# Side-chain swaps in a nanobody against a DUF2218 protein

Target, a DUF2218 domain-containing protein from Alphaproteobacteria: MAEPVSTTVTIATEHGSRYLQQLAKHWAHKFATEFDPTHASIVNDEGKGVELDASASQLSIRAFAADAETLAPWRQVVEDHIARFAFREELTFDWTA

Starting nanobody: QVQLVESGGGSVQAGGSLRLSCAASGQTYSLFYMGWFRQAPGKEREGVAALDLFTGGPYYADSVKGRFTVSLDNAKNTVYLQMNSLKPEDTALYYCAASISSRRGRRGSRDYNYWGQGTQVTVSA

In silico complex, binder last:
């Protein structure tokens, strides 16, 4: 049937592990979440979600949703939350089209 | 969209206590703040207490500090306002409000996107 749509960004940061764990914990009562120090999967029963992967120097984020109309505002929510956790550094989000 | 439903209002004698509840539903994952406002007849609506949902840090109006406590039950998506040592001047319609703004700091009423319909608190002498 319809394939979900997604968008990705990779951010230069040494704190990616911290951010992904904070986000997964923050949304644990609102999404199905699984995480460890390098990976988080956060998804609901409508196919909306985000996958995060951290290395020592990068945080990779893939936001996904059922359609483009839903994805755009969802991507912004994800960005705003990560930026809120990153209060001590400036992050640049160059999401793919 | 977020819906907010208040409960727990009522009448109490001065010196008494009440606990208000605000149950949130819908896209609650988008919220950064939840808080309580009140409005007495003929007066402007004023902020009472608020909770930064990221830090857990509470904010209180000076008139209620030490008497009111705001708290969150994240599993139930519910914010509470414990009101102790109530005074007649606390009589008002109490509103729950929620904000999607990620800006840090105190919130005025214009910074809140979603509002409940209110629950009446009446404190008699």
């Amino acid at each position: 049937m319809a394939e979900p749509v997604s968008t990705t960004v990779t951010i230069a940061t040494e704190h990616g592990s911290r951010y992904l764990q904070q986000l997964a914990k923050h949304w644990a009562h609102k999404f199905a979440t699984e995480f460890d120090p390098t990976h988080a999967s956060i998804v609901n029963d409508e196919g909306k979600g985000v996958e995060l992967d951290a290395s020592a120097s990068q945080l990779s984020i893939r936001a996904f949703a059922a359609d483009a109309e839903t994805l755009a505002p969802w991507r912004q929510v994800v960005e705003d939350h990560i930026a809120r956790f990153a209060f001590r550094e400036e992050l640049t989000f160059d999401w793919t089209a | 969209q977020v819906q907010l439903v208040e409960s727990g209002g009522g009448s109490v004698q001065a010196g008494g206590s009440l606990r208000l509840s605000c149950a949130a539903s819908g896209q609650t994952y988008s919220l950064f703040y939840m808080g309580w406002f009140r409005q007495a007849p003929g007066k402007e609506r004023e902020g009472v207490a608020a909770l930064d949902l990221f830090t857990g840090g509470p904010y209180y109006a000076d008139s209620v500090k030490g008497r009111f406590t705001v708290s969150l039950d994240n599993a139930k998506n519910t914010v509470y306002l414990q009101m102790n040592s109530l005074k007649p001047e606390d009589t008002a319609l109490y509103y729950c409000a929620a904000s999607i703004s990620s800006r840090r700091g105190r919130r005025g009423s214009r910074d809140y996107n979603y509002w409940g319909q209110g629950t009446q608190v009446t404190v008699s002498a």

The site is mostly helical, formed by target H26, W27, W74, V77, D80, H81, R84 and F85. Target H29, K30, F31 and F87 lie in loops, and K48 on a strand. Both chains are numbered sequentially, without an antibody scheme. All structures and outcomes here are model predictions, and experiments might show otherwise.

## Trial 1: F32I

The F32I swap seems to hurt predicted binding badly. In CDR1, the F32 ring lies against target D80, H81 and R84, whereas isoleucine reaches only H81. Binder S102 and R104 also lose their hydrogen bonds to that arginine. A branched side chain probably cannot cover this surface as a flat ring does.

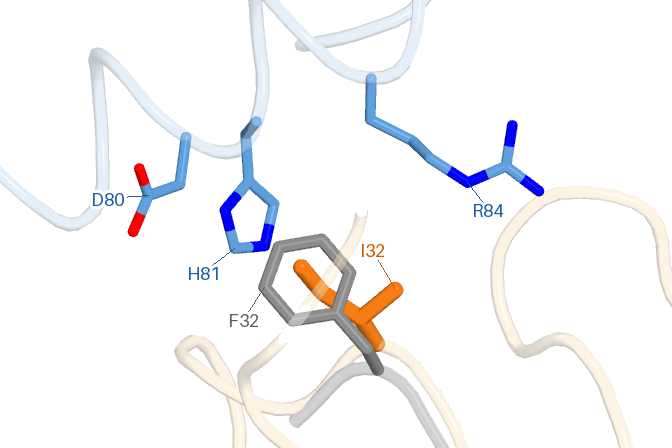
F32I beside target D80, H81 and R84, with the old side chain gray, the new one orange and target residues blue. In every panel, a dashed line is a polar contact in that particular model; the discussion ignores those that don't recur across predictions.

## Trial 2: Y29D

In the Y29D variant, the modelled interaction weakens. Y29, in CDR1, nestles among target W27, K30, F31 and W74 and hydrogen-bonds to K48. Aspartate forms a salt bridge with K48 but loses the K30 contact and a backbone hydrogen bond to target H81. Elsewhere, binder T28 gains a hydrogen bond while Y33 and N74 lose theirs. The new charge pair apparently does not repay these losses.

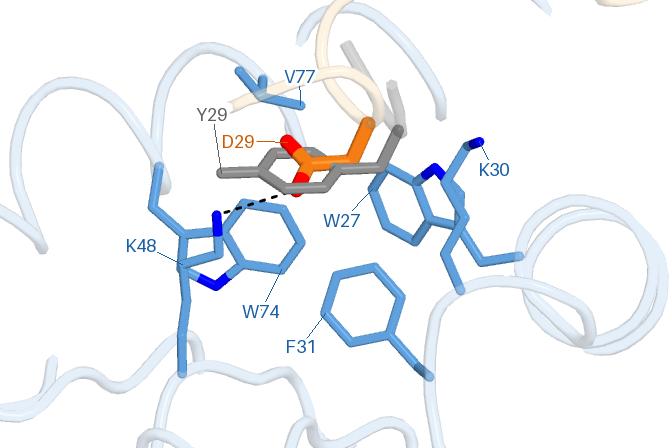
Y29D among target W27, K30, F31, K48, W74 and V77.

## Trial 3: F32R

Predicted binding with F32R worsens sharply. The variant has no reliable pose, so its contacts cannot be read. Replacing the ring with a flexible, positive side chain next to target R84 may introduce repulsion, even with target D80 nearby.

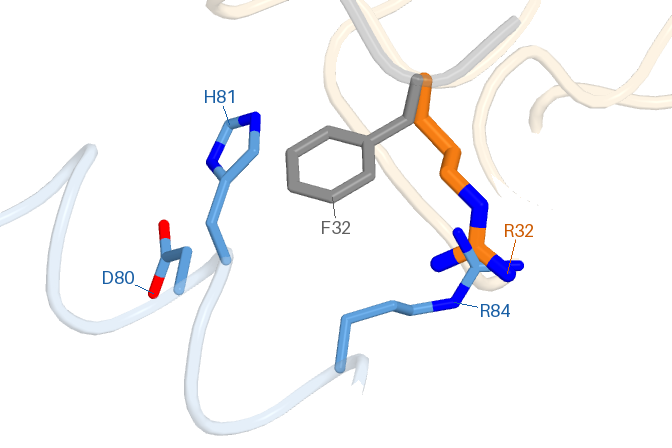
F32R laid onto the earlier design's pose, near target D80, H81 and R84.

## Trial 4: S30R+S102G

For S30R+S102G, the computed consequence is a gain in binding. Binder position 30, in CDR1, only grazes target V77 and H81 with either side chain. Position 102, in CDR3, keeps its backbone hydrogen bond to target R84, while binder Y33 and R104 lose their hydrogen bonds to that residue. The contacts do not explain the gain, and this trial cannot separate the swaps. Both carry forward.

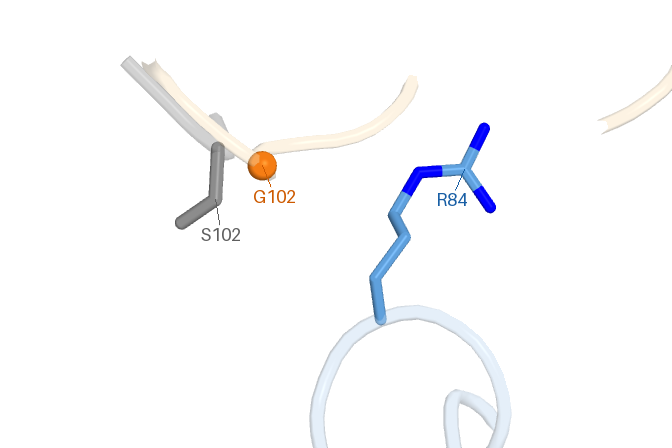
The S102G swap beside target R84.

## Trial 5: Y29L

Y29L, placed in the best design so far, shifts predicted binding very unfavorably. Tyrosine sits against target W27, K30, F31, W74 and now V77, and bonds to K48, but leucine yields no dependable pose. It offers neither a ring nor a polar tip for the lysine, which suggests that hydrophobicity alone is insufficient here.

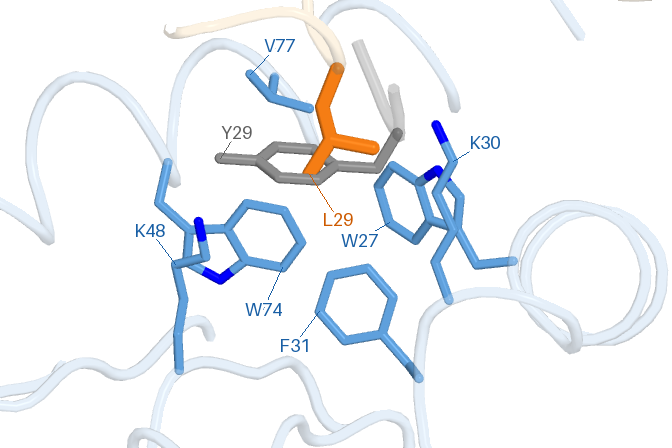
Y29L with target W27, K30, F31, K48, W74 and V77.

## Trial 6: Y29N+F54L

The binder bearing Y29N+F54L is predicted to stick far worse than the best design so far. The pair removes the tyrosine beside target W27 and K48, along with the CDR2 ring resting on target H26, H81, R84 and F85. No trustworthy pose emerges, and this trial alone cannot assign the loss to either swap.

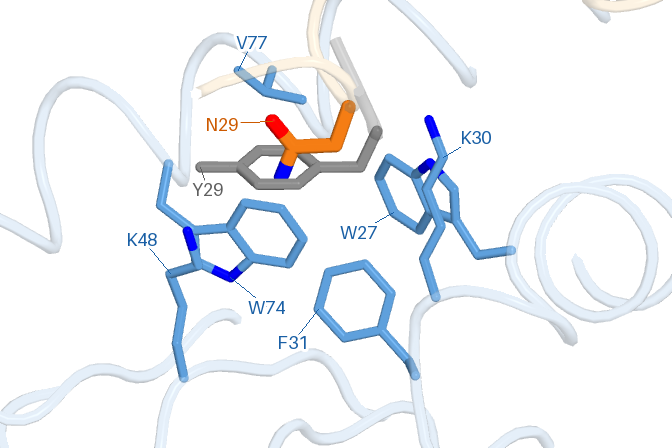
The Y29N swap near target W27, K30, F31, K48, W74 and V77.

## Trial 7: D52T

D52T seems to hurt modelled binding. D52, in CDR2, forms a salt bridge with target R84, while neutral threonine makes no lasting contact. Binder F54 also slips off target H81, and binder R104 stops resting on the arginine. New hydrogen bonds from binder Y33 to target R84 and from the binder L53 backbone to target H26 apparently do not compensate.

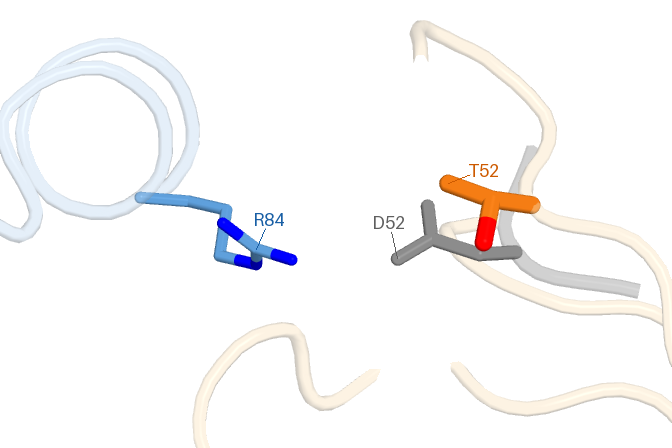
D52T beside target R84.

## Trial 8: G102S

In the G102S variant, the predicted interaction strengthens. Position 102 keeps its backbone hydrogen bond to target R84, binder Y33 bonds to that arginine again, and binder R104 regains its bond to the arginine's backbone. Serine is less flexible than glycine and may steady CDR3.

The reversion carries forward, leaving S30R as the only difference from the start. That points to S30R as the source of the gain in trial 4.

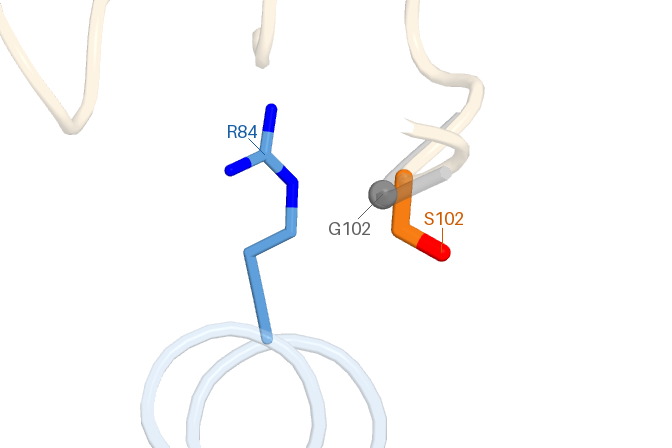
G102S beside target R84.

## Trial 9: R30N

Computed binding with R30N worsens greatly. Arginine only brushes target V77 and H81, and asparagine actually sits more closely against V77, so the contacts do not account for the loss. Arginine fares better than both serine and asparagine here, perhaps through longer-range electrostatics or the shape of CDR1.

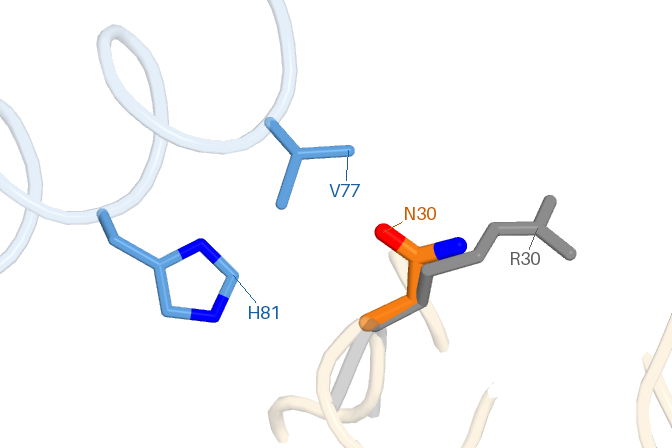
R30N near target V77 and H81.

## Trial 10: T28P

The predicted consequence of T28P is a large loss. T28, in CDR1, makes only glancing contact with target K30, yet the proline variant has no credible pose. Proline restricts the backbone and lacks an amide hydrogen, so it may distort the stretch that positions binder Y29.

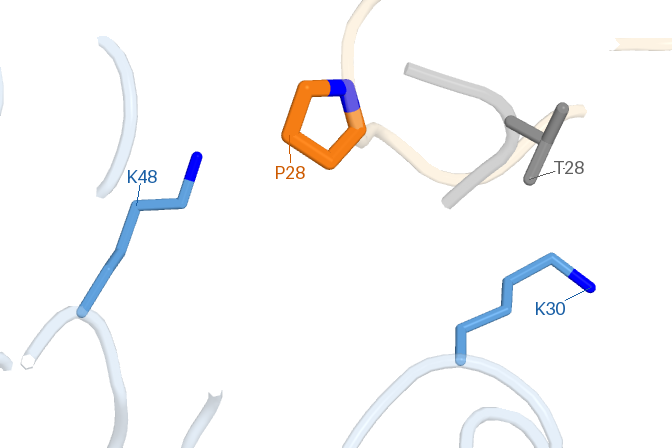
T28P laid onto the earlier design's pose, near target K30 and K48.

## Trial 11: D52E

D52E shifts modelled binding unfavorably. Glutamate preserves the salt bridge with target R84 and also lies against that residue, so no lost contact explains the result. Its extra methylene may make for a more strained or mobile fit than aspartate's.

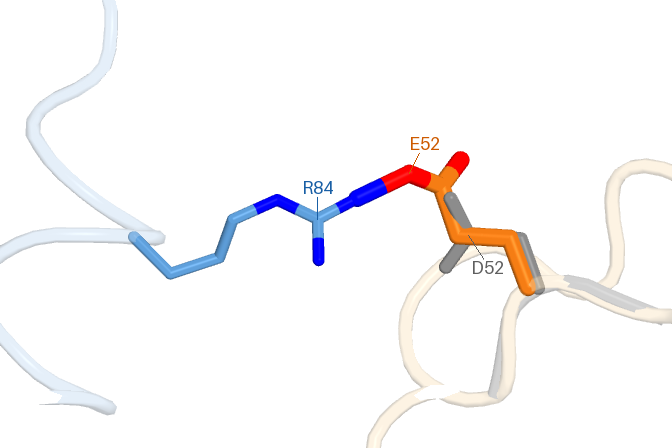
D52E beside target R84.

## Trial 12: F54Y

The binder bearing F54Y is expected to stick less well than the best design so far. Phenylalanine touches target H26, H81, R84 and F85, but tyrosine keeps only R84 and F85, and binder Y33 loses its hydrogen bond to the arginine. The added hydroxyl may be too bulky or polar for this spot, displacing the ring from the histidines.

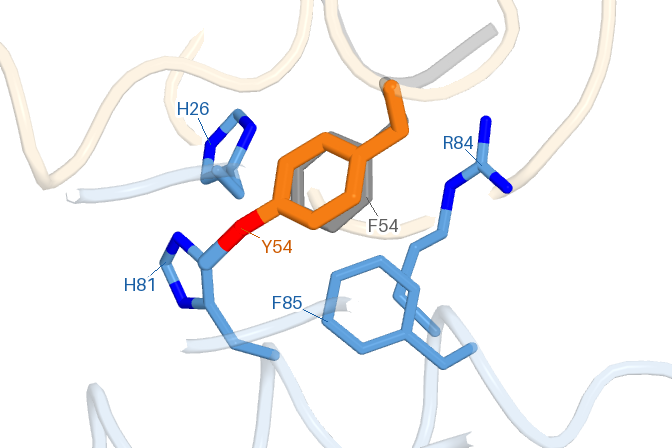
F54Y with target H26, H81, R84 and F85.

## Trial 13: D52N

D52N seems to hurt predicted binding severely. Asparagine is nearly the same shape as aspartate but uncharged, and the salt bridge with target R84 dwindles to a faint touch. With the threonine and glutamate results, this suggests that both negative charge and short reach matter. The contacts do not show why asparagine costs more than threonine.

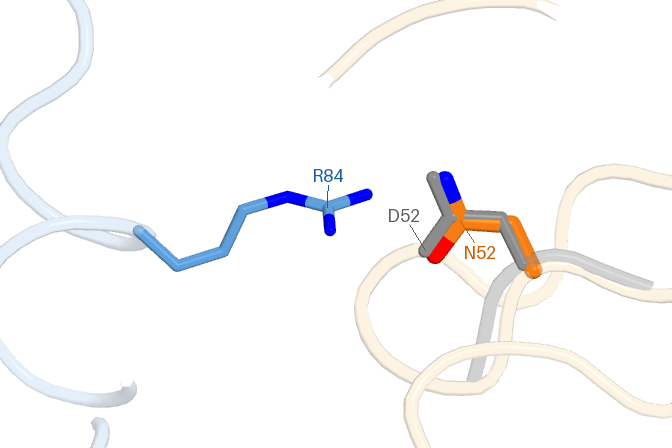
D52N beside target R84.

## Trial 14: R103H

In the R103H variant, the modelled interaction is about preserved. This CDR3 position has only marginal contact with target R84 as either arginine or histidine, so its side chain probably contributes little. The best design so far keeps R103.

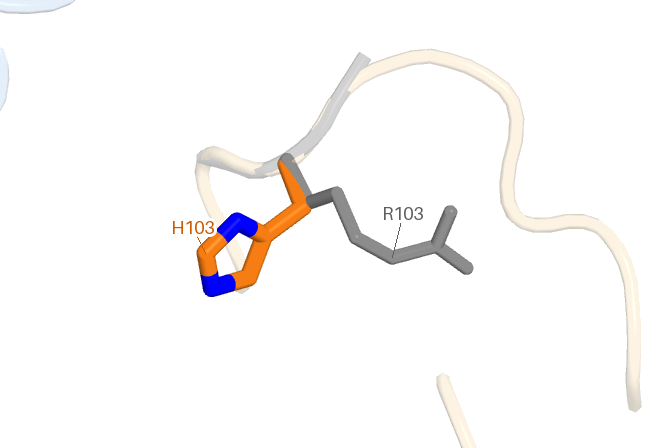
R103H, with no target residue close enough to be drawn.

## Trial 15: F54L

Predicted binding with F54L improves, and the swap carries forward. Leucine touches the same target residues as phenylalanine: H26, H81, R84 and F85. The contacts alone do not explain the gain, but a smaller nonpolar side chain may fit more comfortably, consistent with the loss for the larger tyrosine. This also makes Y29N the likelier cause of the loss in trial 6, although that design had glycine at binder position 102.

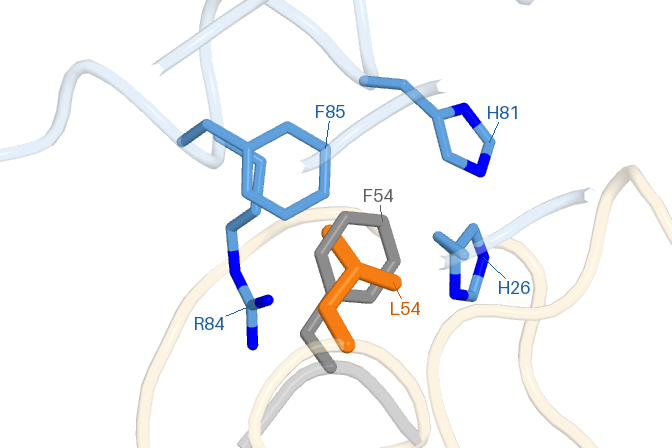
F54L with target H26, H81, R84 and F85.

## Trial 16: F32H

F32H makes no clear difference to computed complex formation. Histidine covers target D80, H81 and R84 as phenylalanine does, and adds a hydrogen bond to R84. Binder Y33 and S102 trade their hydrogen bonds to that arginine for close contact, with S102 also meeting target D80. Given the isoleucine and arginine results, a flat ring appears to be the requirement. The best design so far keeps F32.

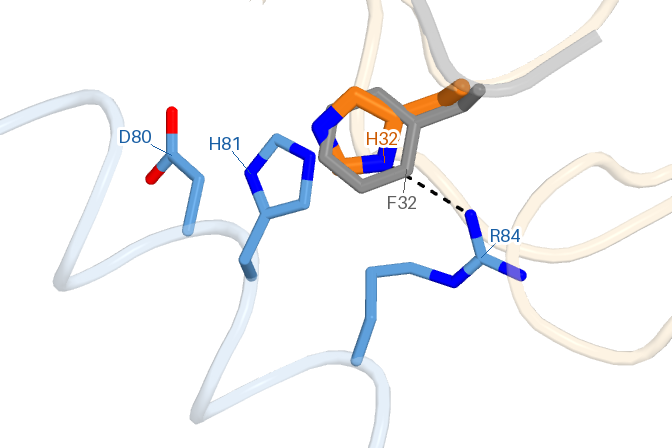
F32H beside target D80, H81 and R84.

## Trial 17: Y29E

Y29E leaves predicted binding about where it was. Glutamate keeps contact with target W27 and F31 and turns the hydrogen bond with target K48 into a salt bridge. It gives up target W74, V77 and the backbone bond to H81, and binder N74 loses its bond to target K30. Glutamate may reach K48 more easily than the shorter aspartate, offsetting these losses, though the two are tested in different backgrounds. Y29 stays.

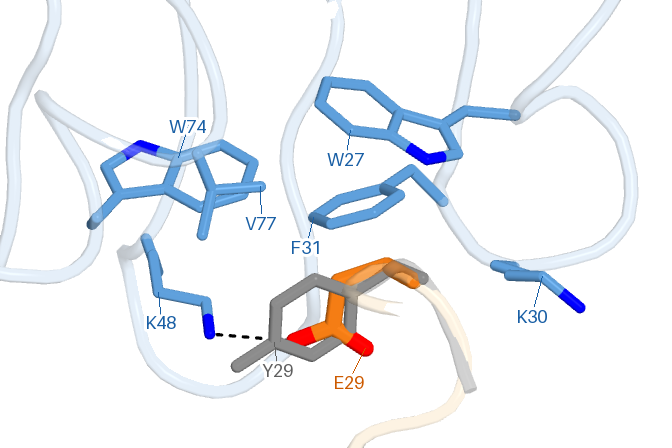
Y29E among target W27, K30, F31, K48, W74 and V77.

## The final design

The best design overall carries S30R+F54L. It is predicted to bind far better than the start, and its interface is modelled with confidence.

Final nanobody: QVQLVESGGGSVQAGGSLRLSCAASGQTYRLFYMGWFRQAPGKEREGVAALDLLTGGPYYADSVKGRFTVSLDNAKNTVYLQMNSLKPEDTALYYCAASISSRRGRRGSRDYNYWGQGTQVTVSA

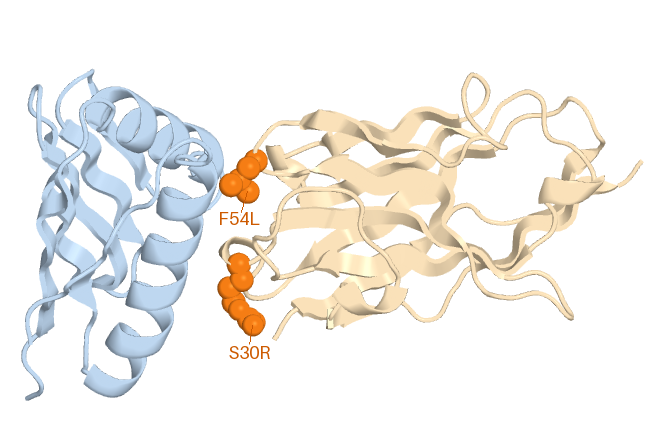
The final complex, with the target pale blue, the binder pale orange and side chains that differ from the start as orange spheres.

## What this target wants

The predictions favor a binder that surrounds target R84. Binder D52 supplies a short, negative partner, Y33 and the S102 backbone hydrogen-bond to it, and R104 bonds to its backbone while resting on target F87. Binder position 32 favors a flat ring, phenylalanine or histidine, and position 54 favors compact, nonpolar leucine.

On the other side of the site, binder position 29 favors a side chain long enough to lie along target W27 and F31 and polar enough to engage K48, either tyrosine or glutamate. Framework N74 and N77 bond to target K30, though neither is varied here. Arginine is preferred at binder position 30 despite little direct contact, while position 103 tolerates histidine.

On the binder, the predictions argue against proline at 28, leucine or short polar residues at 29, asparagine at 30, and isoleucine or arginine at 32. They also disfavor neutralizing or lengthening D52, tyrosine at 54 and glycine at 102.